The target is a class I SAM-dependent methyltransferase: MNQWDERYSKEDYHYGTEPNDFLRDHAASLLKHGKQPANILCLADGEGRNSVYLAKLGAHVTALDISQVGLQKAQRLAQAEQVVITTEWADLSQTELPEQAYDGVVMIFCHLPSAHRPFLYEQIVKTLKPGGWFLAECYTPAQLGRGTGGPPSADLMLTAAEFNEAFQSFEVTHSQELVRSLHEGTGHTGAGAVCQFIAFKPA

The starting design is a 78-residue minibinder: MLEPLDLSGLSPEQQAQYREIEAAYDRIEAGDPSVTAEDAEDAYRRFYDLFKAIDNPEYREWFFWLGSYFEAEARRRR

Backbone model:
């Protein structure tokens, strides 16, 4: 049992059951971009709030997380919402993803050490179909000291510049850093310094 | 590097324990090739003992992230 299993062990959903607002704002448009139903991969999905939301919009969703407890809660949420998702355990620092399998990849508040992020980015590029999209929202180093969530090191946080570099061959349609209100259960609350990113793999 | 943590609420012994844990984090973050799985697991164990002893909500999120970090780094080295 890892620390995430312990965090998710309570009956209550630590990050709530509503989707991330950035994902919510863009999901309908993104899901219509390619062939439907869209095949979507959610990275570090946790308790299922984002994957279940996308499934409710008609996507075929695979959710990856390092916590089996979190994935079990995601399946219970899917059942309660009368949708189907596929859940798989994965350590994203070491997991190879299938080639050209997904129309979209979602990465919401997934904070790996900087040493392991290049591997993850390569896997995201690999697993996207031509014309597929990547959407992310994560804390930036400006989050340090705010007390409203996130890891205690800039090394574990991401920037828009880092995404622009990693996906420089993609068509970037959204790339910004901002402070915004977060309302995601008890885990992400209050003003948060985030980066938001959307980019499309060349056709 | 970890964000500086206000240690004034900790005993001198707990502060010293935290500084050892912080040093372990710095070695791993720097990519020190001499850090073994056992070193990372030891850091996790020391961190867990400190977290349980403090049991202060103000430090809870901080200790969660460090524990998760050391556990993952130990696993990766096995």
């Amino acid at each position: 049992m890892n620390q995430w299993d312990e965090r998710y062990s309570k009956e209550d959903y630590h990050y709530g059951t509503e989707p991330n607002d950035f994902l919510r704002d863009h999901a309908a448009s993104l899901l219509k971009h390619g062939k439907q139903p869209a095949n979507i991969l959610c990275l570090a999905d946790g308790e299922g709030r984002n994957s279940v939301y996308l499934a409710k919009l008609g996507a075929h969703v695979t959710a990856l997380d390092i916590s089996q407890v979190g994935l079990q809660k995601a399946q219970r949420l899917a059942q309660a919402e009368q949708v189907v998702i596929t859940t798989e355990w994965a350590d994203l620092s070491q997991t190879e993803l299938p080639e050209q399998a997904y129309d979209g990849v979602v990465m919401i508040f997934c904070h790996l050490p900087s040493a392991h992020r290049p591997f993850l980015y390569e896997q995201i590029v690999k697993t996207l179909k031509p014309g597929g999209w990547f959407l992310a929202e994560c804390y930036t180093p400006a989050q340090l000291g705010r007390g409203t969530g996130g890891p205690p090191s800039a090394d574990l946080m991401l920037t828009a510049a880092e995404f622009n570099e990693a996906f420089q061959s993609f068509e970037v349609t959204h790339s910004q850093e901002l402070v915004r209100s977060l309302h995601e259960g008890t885990g992400h609350t209050g003003a948060g310094a985030v980066c938001q990113f959307i980019a499309f793999k060349p056709a | 590097m970890l964000e500086p943590l206000d240690l004034s609420g900790l005993s001198p012994e707990q502060q010293a324990q935290y500084r050892e844990i912080e040093a372990a984090y710095d070695r791993i973050e720097a990519g020190d090739p001499s850090v073994t799985a056992e070193d990372a697991e030891d850091a996790y164990r020391r961190f867990y003992d400190l977290f349980k002893a403090i049991d202060n909500p103000e430090y809870r999120e901080w200790f969660f992230w460090l524990g998760s970090y050391f556990e993952a780094e130990a696993r990766r080295r096995r």

The site spans the target's N-terminal helix around Q3, W4 and R7, the stretch from H111 to H116, and a loop running through G150, P151, P152 and S153. The binder's third helix supplies most contacts, helped by its first helix and N-terminal loop. Every structure here is computed, and every verdict on binding comes from a prediction of the interface rather than a measurement. Each mutant is built on and compared with the reference, the best design so far.

Q: What does W to F at position 65 do?

A: It is predicted to diminish binding sharply. In the binder's third helix, W65 lies against target W4, H111 and G150 through P152, and hydrogen bonds to the G150 backbone. Phenylalanine is smaller and lacks the ring NH, which may explain why the mutant finds no reliable placement.

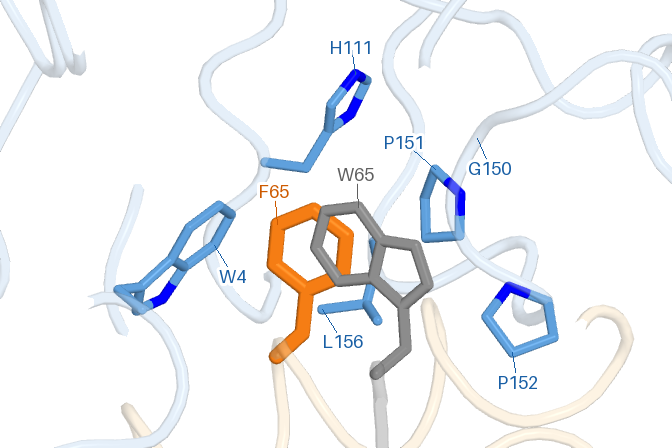
W to F at position 65, with the old side chain gray, the new one orange, and target residues including W4, H111 and G150 blue. In every panel, a dashed line is a polar contact in that particular model; a bond that most other predictions lack is treated as absent in the text.

Q: How about Y to E at position 25 with E to K at position 61?

A: Binding is predicted to diminish greatly, leaving the pose uncertain. Binder Y25, in the first helix, hydrogen bonds to target S153, while E61, in the third, forms a salt bridge with target R7. Lysine could repel that arginine, though either substitution may be responsible.

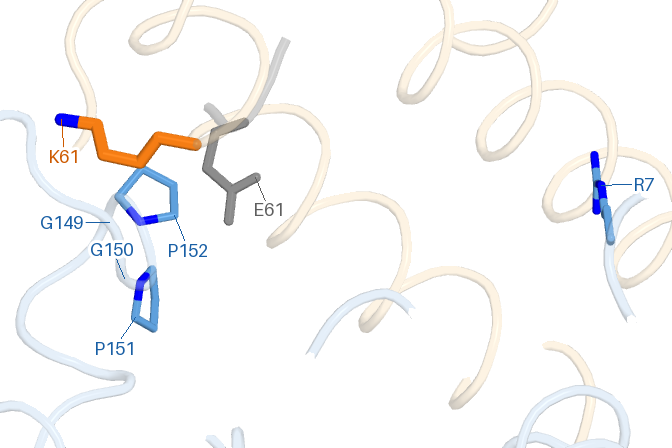
E to K at position 61, near target R7 and G150.

Q: What follows from Y to N at position 25, E to H at position 29 and W to L at position 65?

A: Together they are predicted to diminish binding severely. In the reference, binder Y25 and E29 both hydrogen bond to target S153. No convincing complex emerges, perhaps because those bonds are disturbed just as leucine replaces the broad tryptophan ring.

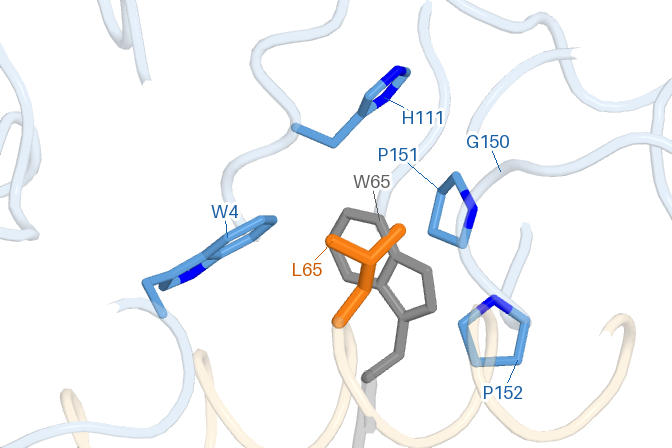
W to L at position 65, among target W4, H111 and P151.

Q: What happens with S to Y at position 68?

A: This is predicted to boost binding, and the mutant becomes the reference. The third-helix serine touches target Q3 and hydrogen bonds to W4. Tyrosine rests against both, extends to target H111 and P113, and hydrogen bonds to the H111 backbone. Binder A72 also gains contact with P113. The ring seems to fill space that serine leaves empty.

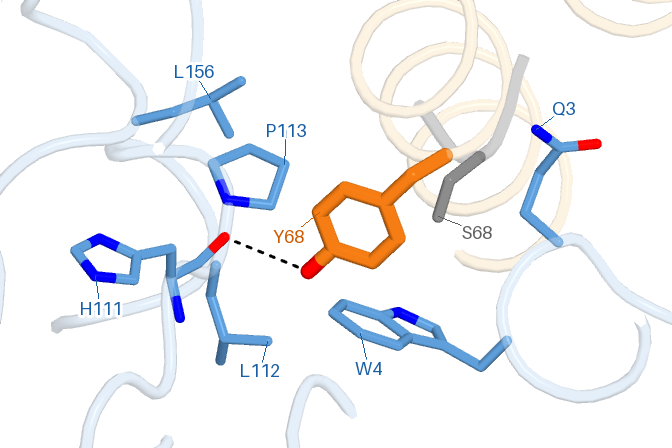
S to Y at position 68, with target Q3, W4, H111 and P113.

Q: And E to Y at position 61 with E to S at position 71?

A: The pair is predicted to diminish binding steeply, with no dependable pose. Tyrosine cannot keep the salt bridge to target R7, and serine is probably too short to replace binder E71, which touches target N2 and hydrogen bonds to the Q3 backbone.

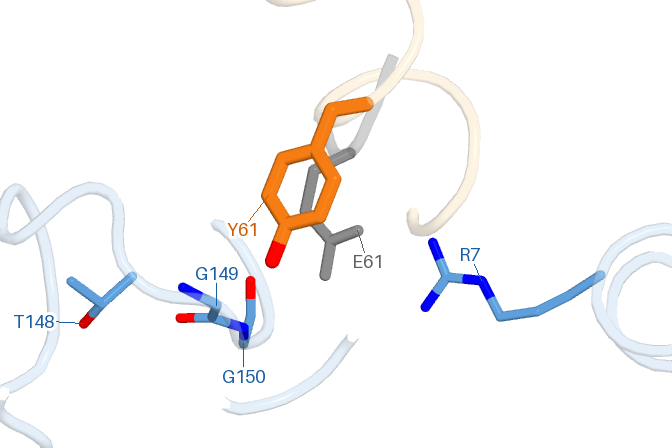
E to Y at position 61, overlaid on the reference pose near target R7 and G149.

Q: What about E to Q at position 61, F to M at position 64 and R to Y at position 75?

A: This mutant is predicted to diminish binding greatly and cannot be placed with confidence. It removes the charges that pair with target R7 and D91, and the ring lying against target Q3, W4 and R7. Losing the salt bridges is a plausible cause, but no substitution is isolated.

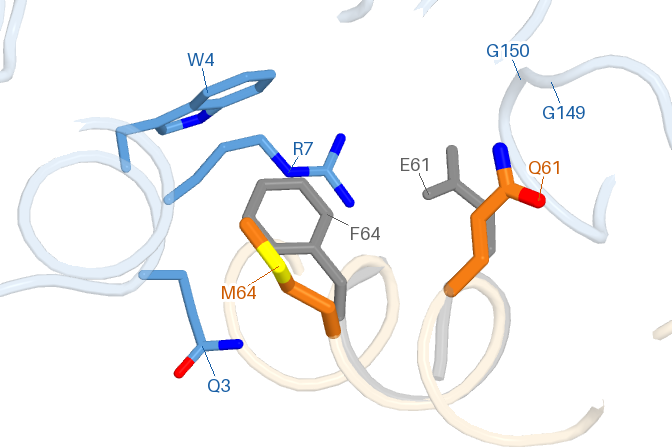
E to Q at position 61 and F to M at position 64, overlaid on the reference pose by target Q3, W4 and R7.

Q: How do Y to Q at position 25 and A to V at position 72 fare?

A: They are predicted to diminish binding. Glutamine loses tyrosine's hydrogen bond to target S153. Valine gives up alanine's contact with target P113 and only grazes S93 and H116. A new hydrogen bond from binder Y69 to target D155 apparently does not compensate.

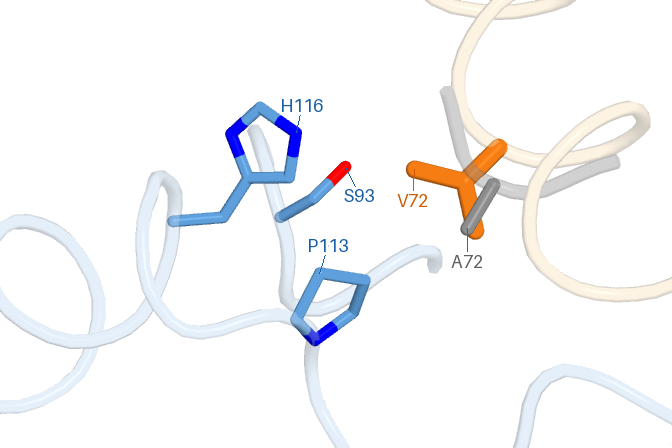
A to V at position 72, beside target S93, P113 and H116.

Q: What comes of F to T at position 64, Y to L at position 68 and E to K at position 71?

A: Binding is predicted to diminish drastically, and no clear pose remains. All three original side chains meet the target's N-terminal helix. Removing two rings probably thins the packing around target W4, while the backbone hydrogen bonds to target H111 and Q3 are likely lost.

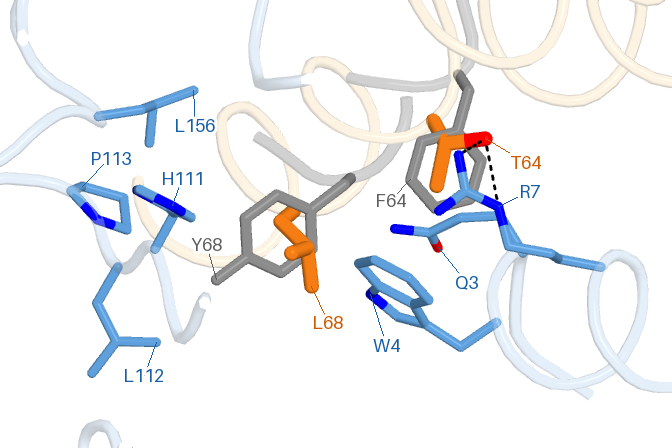
Y to L at position 68 and F to T at position 64, with target W4, R7 and H111.

Q: What is the effect of E to A at position 61 with E to L at position 71?

A: These are predicted to diminish binding heavily. Neither hydrocarbon side chain can reproduce the salt bridge to target R7 or the hydrogen bond to the Q3 backbone, a likely reason the mutant has no trustworthy placement.

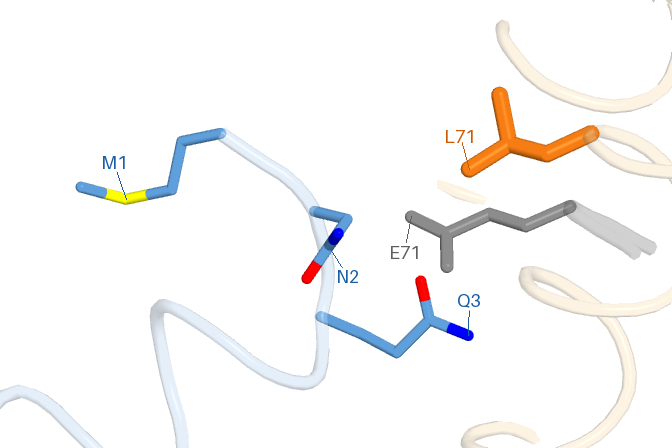
E to L at position 71, beside target M1, N2 and Q3.

Q: What does Y to Q at position 44 do?

A: Predicted binding is essentially unchanged, so the reference stays. This second-helix tyrosine only brushes target Q3, and glutamine makes no lasting contact, suggesting there is little to lose.

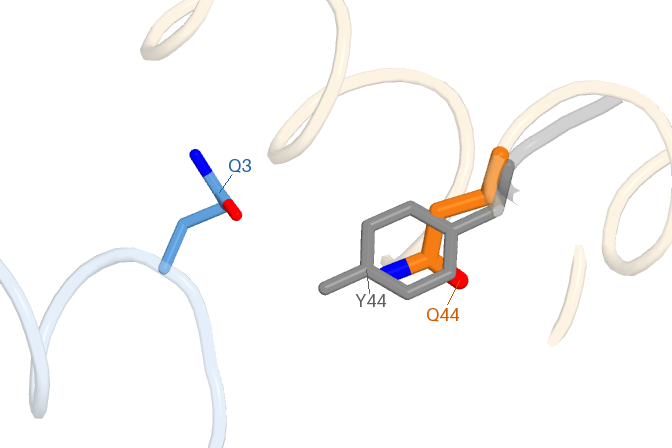
Y to Q at position 44, near target Q3.

Q: How about E to A at position 3 with F to K at position 51?

A: The pair is predicted to boost binding, and both carry forward. In the second helix, phenylalanine hardly reaches target E6, whereas lysine forms a salt bridge with it and hydrogen bonds to target Q3. In the binder's opening loop, alanine loses contact with target L144 but keeps the backbone hydrogen bond to P152. The new charge pair is a reasonable explanation, though the substitutions arrive together.

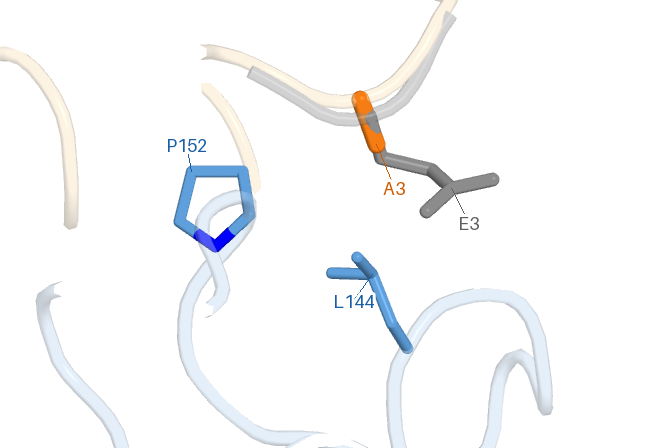
E to A at position 3, with target L144 and P152.

Q: And A to I at position 72?

A: Binding is predicted to hold about level, and the reference keeps alanine. Both side chains touch target P113. Binder R76 gains a hydrogen bond to target H116 while binder Y68 loses contact with P113, possibly an even trade.

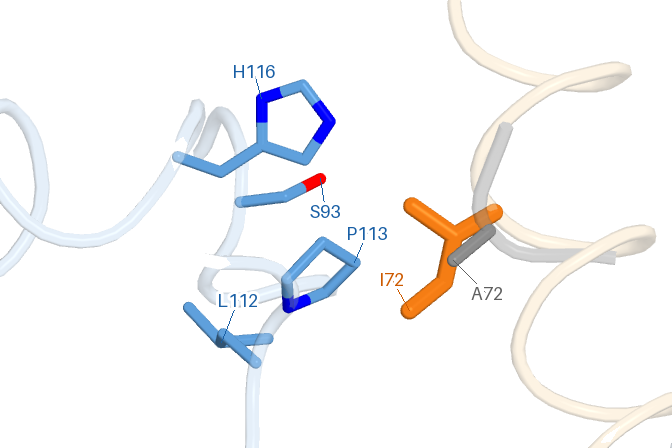
A to I at position 72, near target P113 and H116.

Q: What happens with K to L at position 51?

A: Leucine is predicted to diminish binding. It merely skims target Q3, losing lysine's hydrogen bond there and its salt bridge to E6. This single substitution suggests that the patch rewards polar partners over a hydrophobic one.

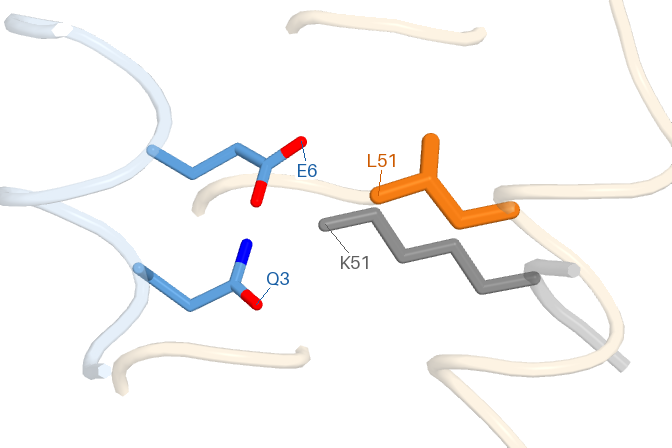
K to L at position 51, beside target Q3 and E6.

Q: What about K to H at position 51?

A: Histidine is also predicted to diminish binding. Shorter than lysine and mostly neutral, it makes only glancing contact with target E6 and no hydrogen bond to Q3. Polarity alone seems insufficient without reach and positive charge.

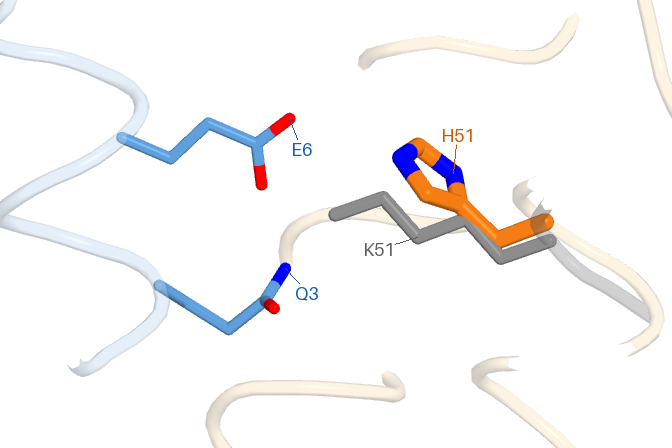
K to H at position 51, beside target Q3 and E6.

Q: How do K to L at position 51, W to L at position 62 and A to L at position 72 fare?

A: Binding is predicted to diminish. Binder L62 and L72 keep the contacts with target P152 and P113, respectively, but L51 loses the links to target Q3 and E6. Binder Y68 also stops packing against target H111 and P113. Either loss could contribute.

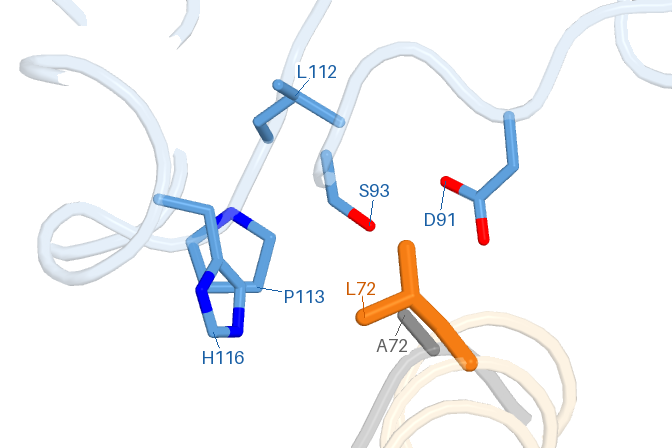
A to L at position 72, with target S93, P113 and H116.

Q: What follows from R to K at position 60, W to H at position 62 and R to F at position 76?

A: This third-helix trio is predicted to boost binding, giving a new reference. Histidine keeps tryptophan's contact with target P152, and phenylalanine keeps arginine's with target H116. Lysine sits near the like-charged target K10, where arginine had no stable contact. An aromatic neighbor may suit H116, and new packing appears elsewhere against target P113, P152 and L156, but other contacts disappear and the gain has no clear explanation.

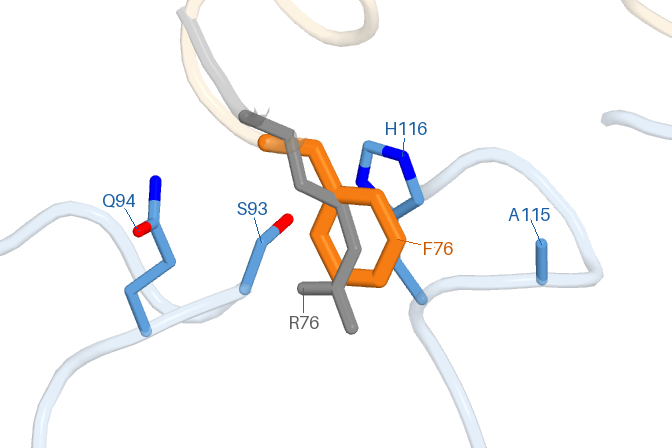
R to F at position 76, near target S93, Q94 and H116.

Q: What comes of Y to K at position 48, F to M at position 64 and A to I at position 72?

A: Together they are predicted to boost binding, and all enter the reference. Neither residue at position 48, in the second helix, holds a target contact. Flexible methionine covers target Q3, W4 and R7 as phenylalanine did, and isoleucine stays against P113. The benefit may be indirect: binder E61 gains a hydrogen bond to the target G150 backbone, and binder R75 reaches target W89.

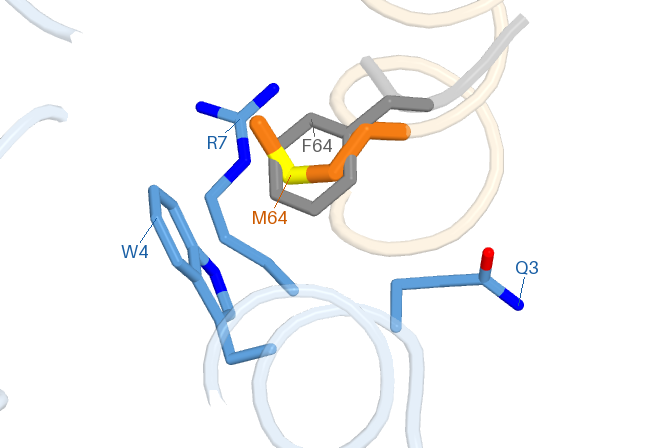
F to M at position 64, with target Q3, W4 and R7.

Q: What do F to L at position 47 and F to R at position 76 do?

A: They are predicted to diminish binding, so neither is kept. Leucine loses a faint second-helix contact with target Q3. Arginine hydrogen bonds to target H116 and the S93 backbone but gives up phenylalanine's packing against Q94, and binder E61 loses its bond to target G150. The new hydrogen bonds may not repay the cost of drawing a charge out of water, although the two substitutions cannot be separated.

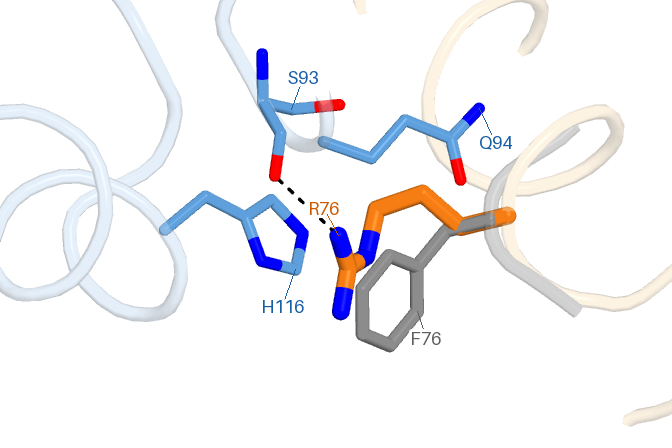
F to R at position 76, beside target S93, Q94 and H116.

The best design overall is the mutant that introduces K48, M64 and I72. Its accumulated substitutions are predicted to boost binding greatly over the start, and its interface is modelled with confidence.

Its sequence is: MLAPLDLSGLSPEQQAQYREIEAAYDRIEAGDPSVTAEDAEDAYRRFKDLKKAIDNPEYKEHFMWLGYYFEIEARFRR

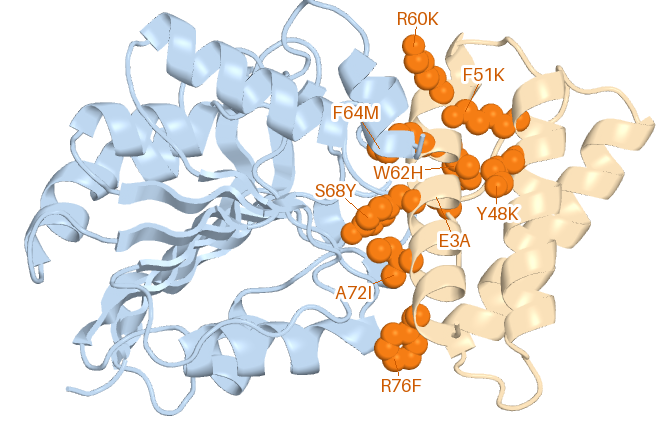
The whole final complex, with the target pale blue, the binder pale orange and side chains that differ from the start as orange spheres.

So what does this target want? The predictions favor a third helix centered on large aromatics that also donate hydrogen bonds: W65 to the target G150 backbone and Y68 to the target H111 backbone, both resting on target W4. Around them, binder H62, M64, I72 and F76 cover target P152, W4, P113 and H116, respectively, though their gains appear only in combinations.

The predictions also favor matched charges. The clearest case is a long, positive side chain at position 51, facing target E6. Grouped substitutions support keeping binder E61 against target R7 and, more tentatively, binder R75 against target D91, along with Y25 for target S153 and E71 for the target's N-terminus. They argue against shrinking W65, replacing K51 with a neutral residue, or stripping several of the third helix's charged and aromatic contacts at once.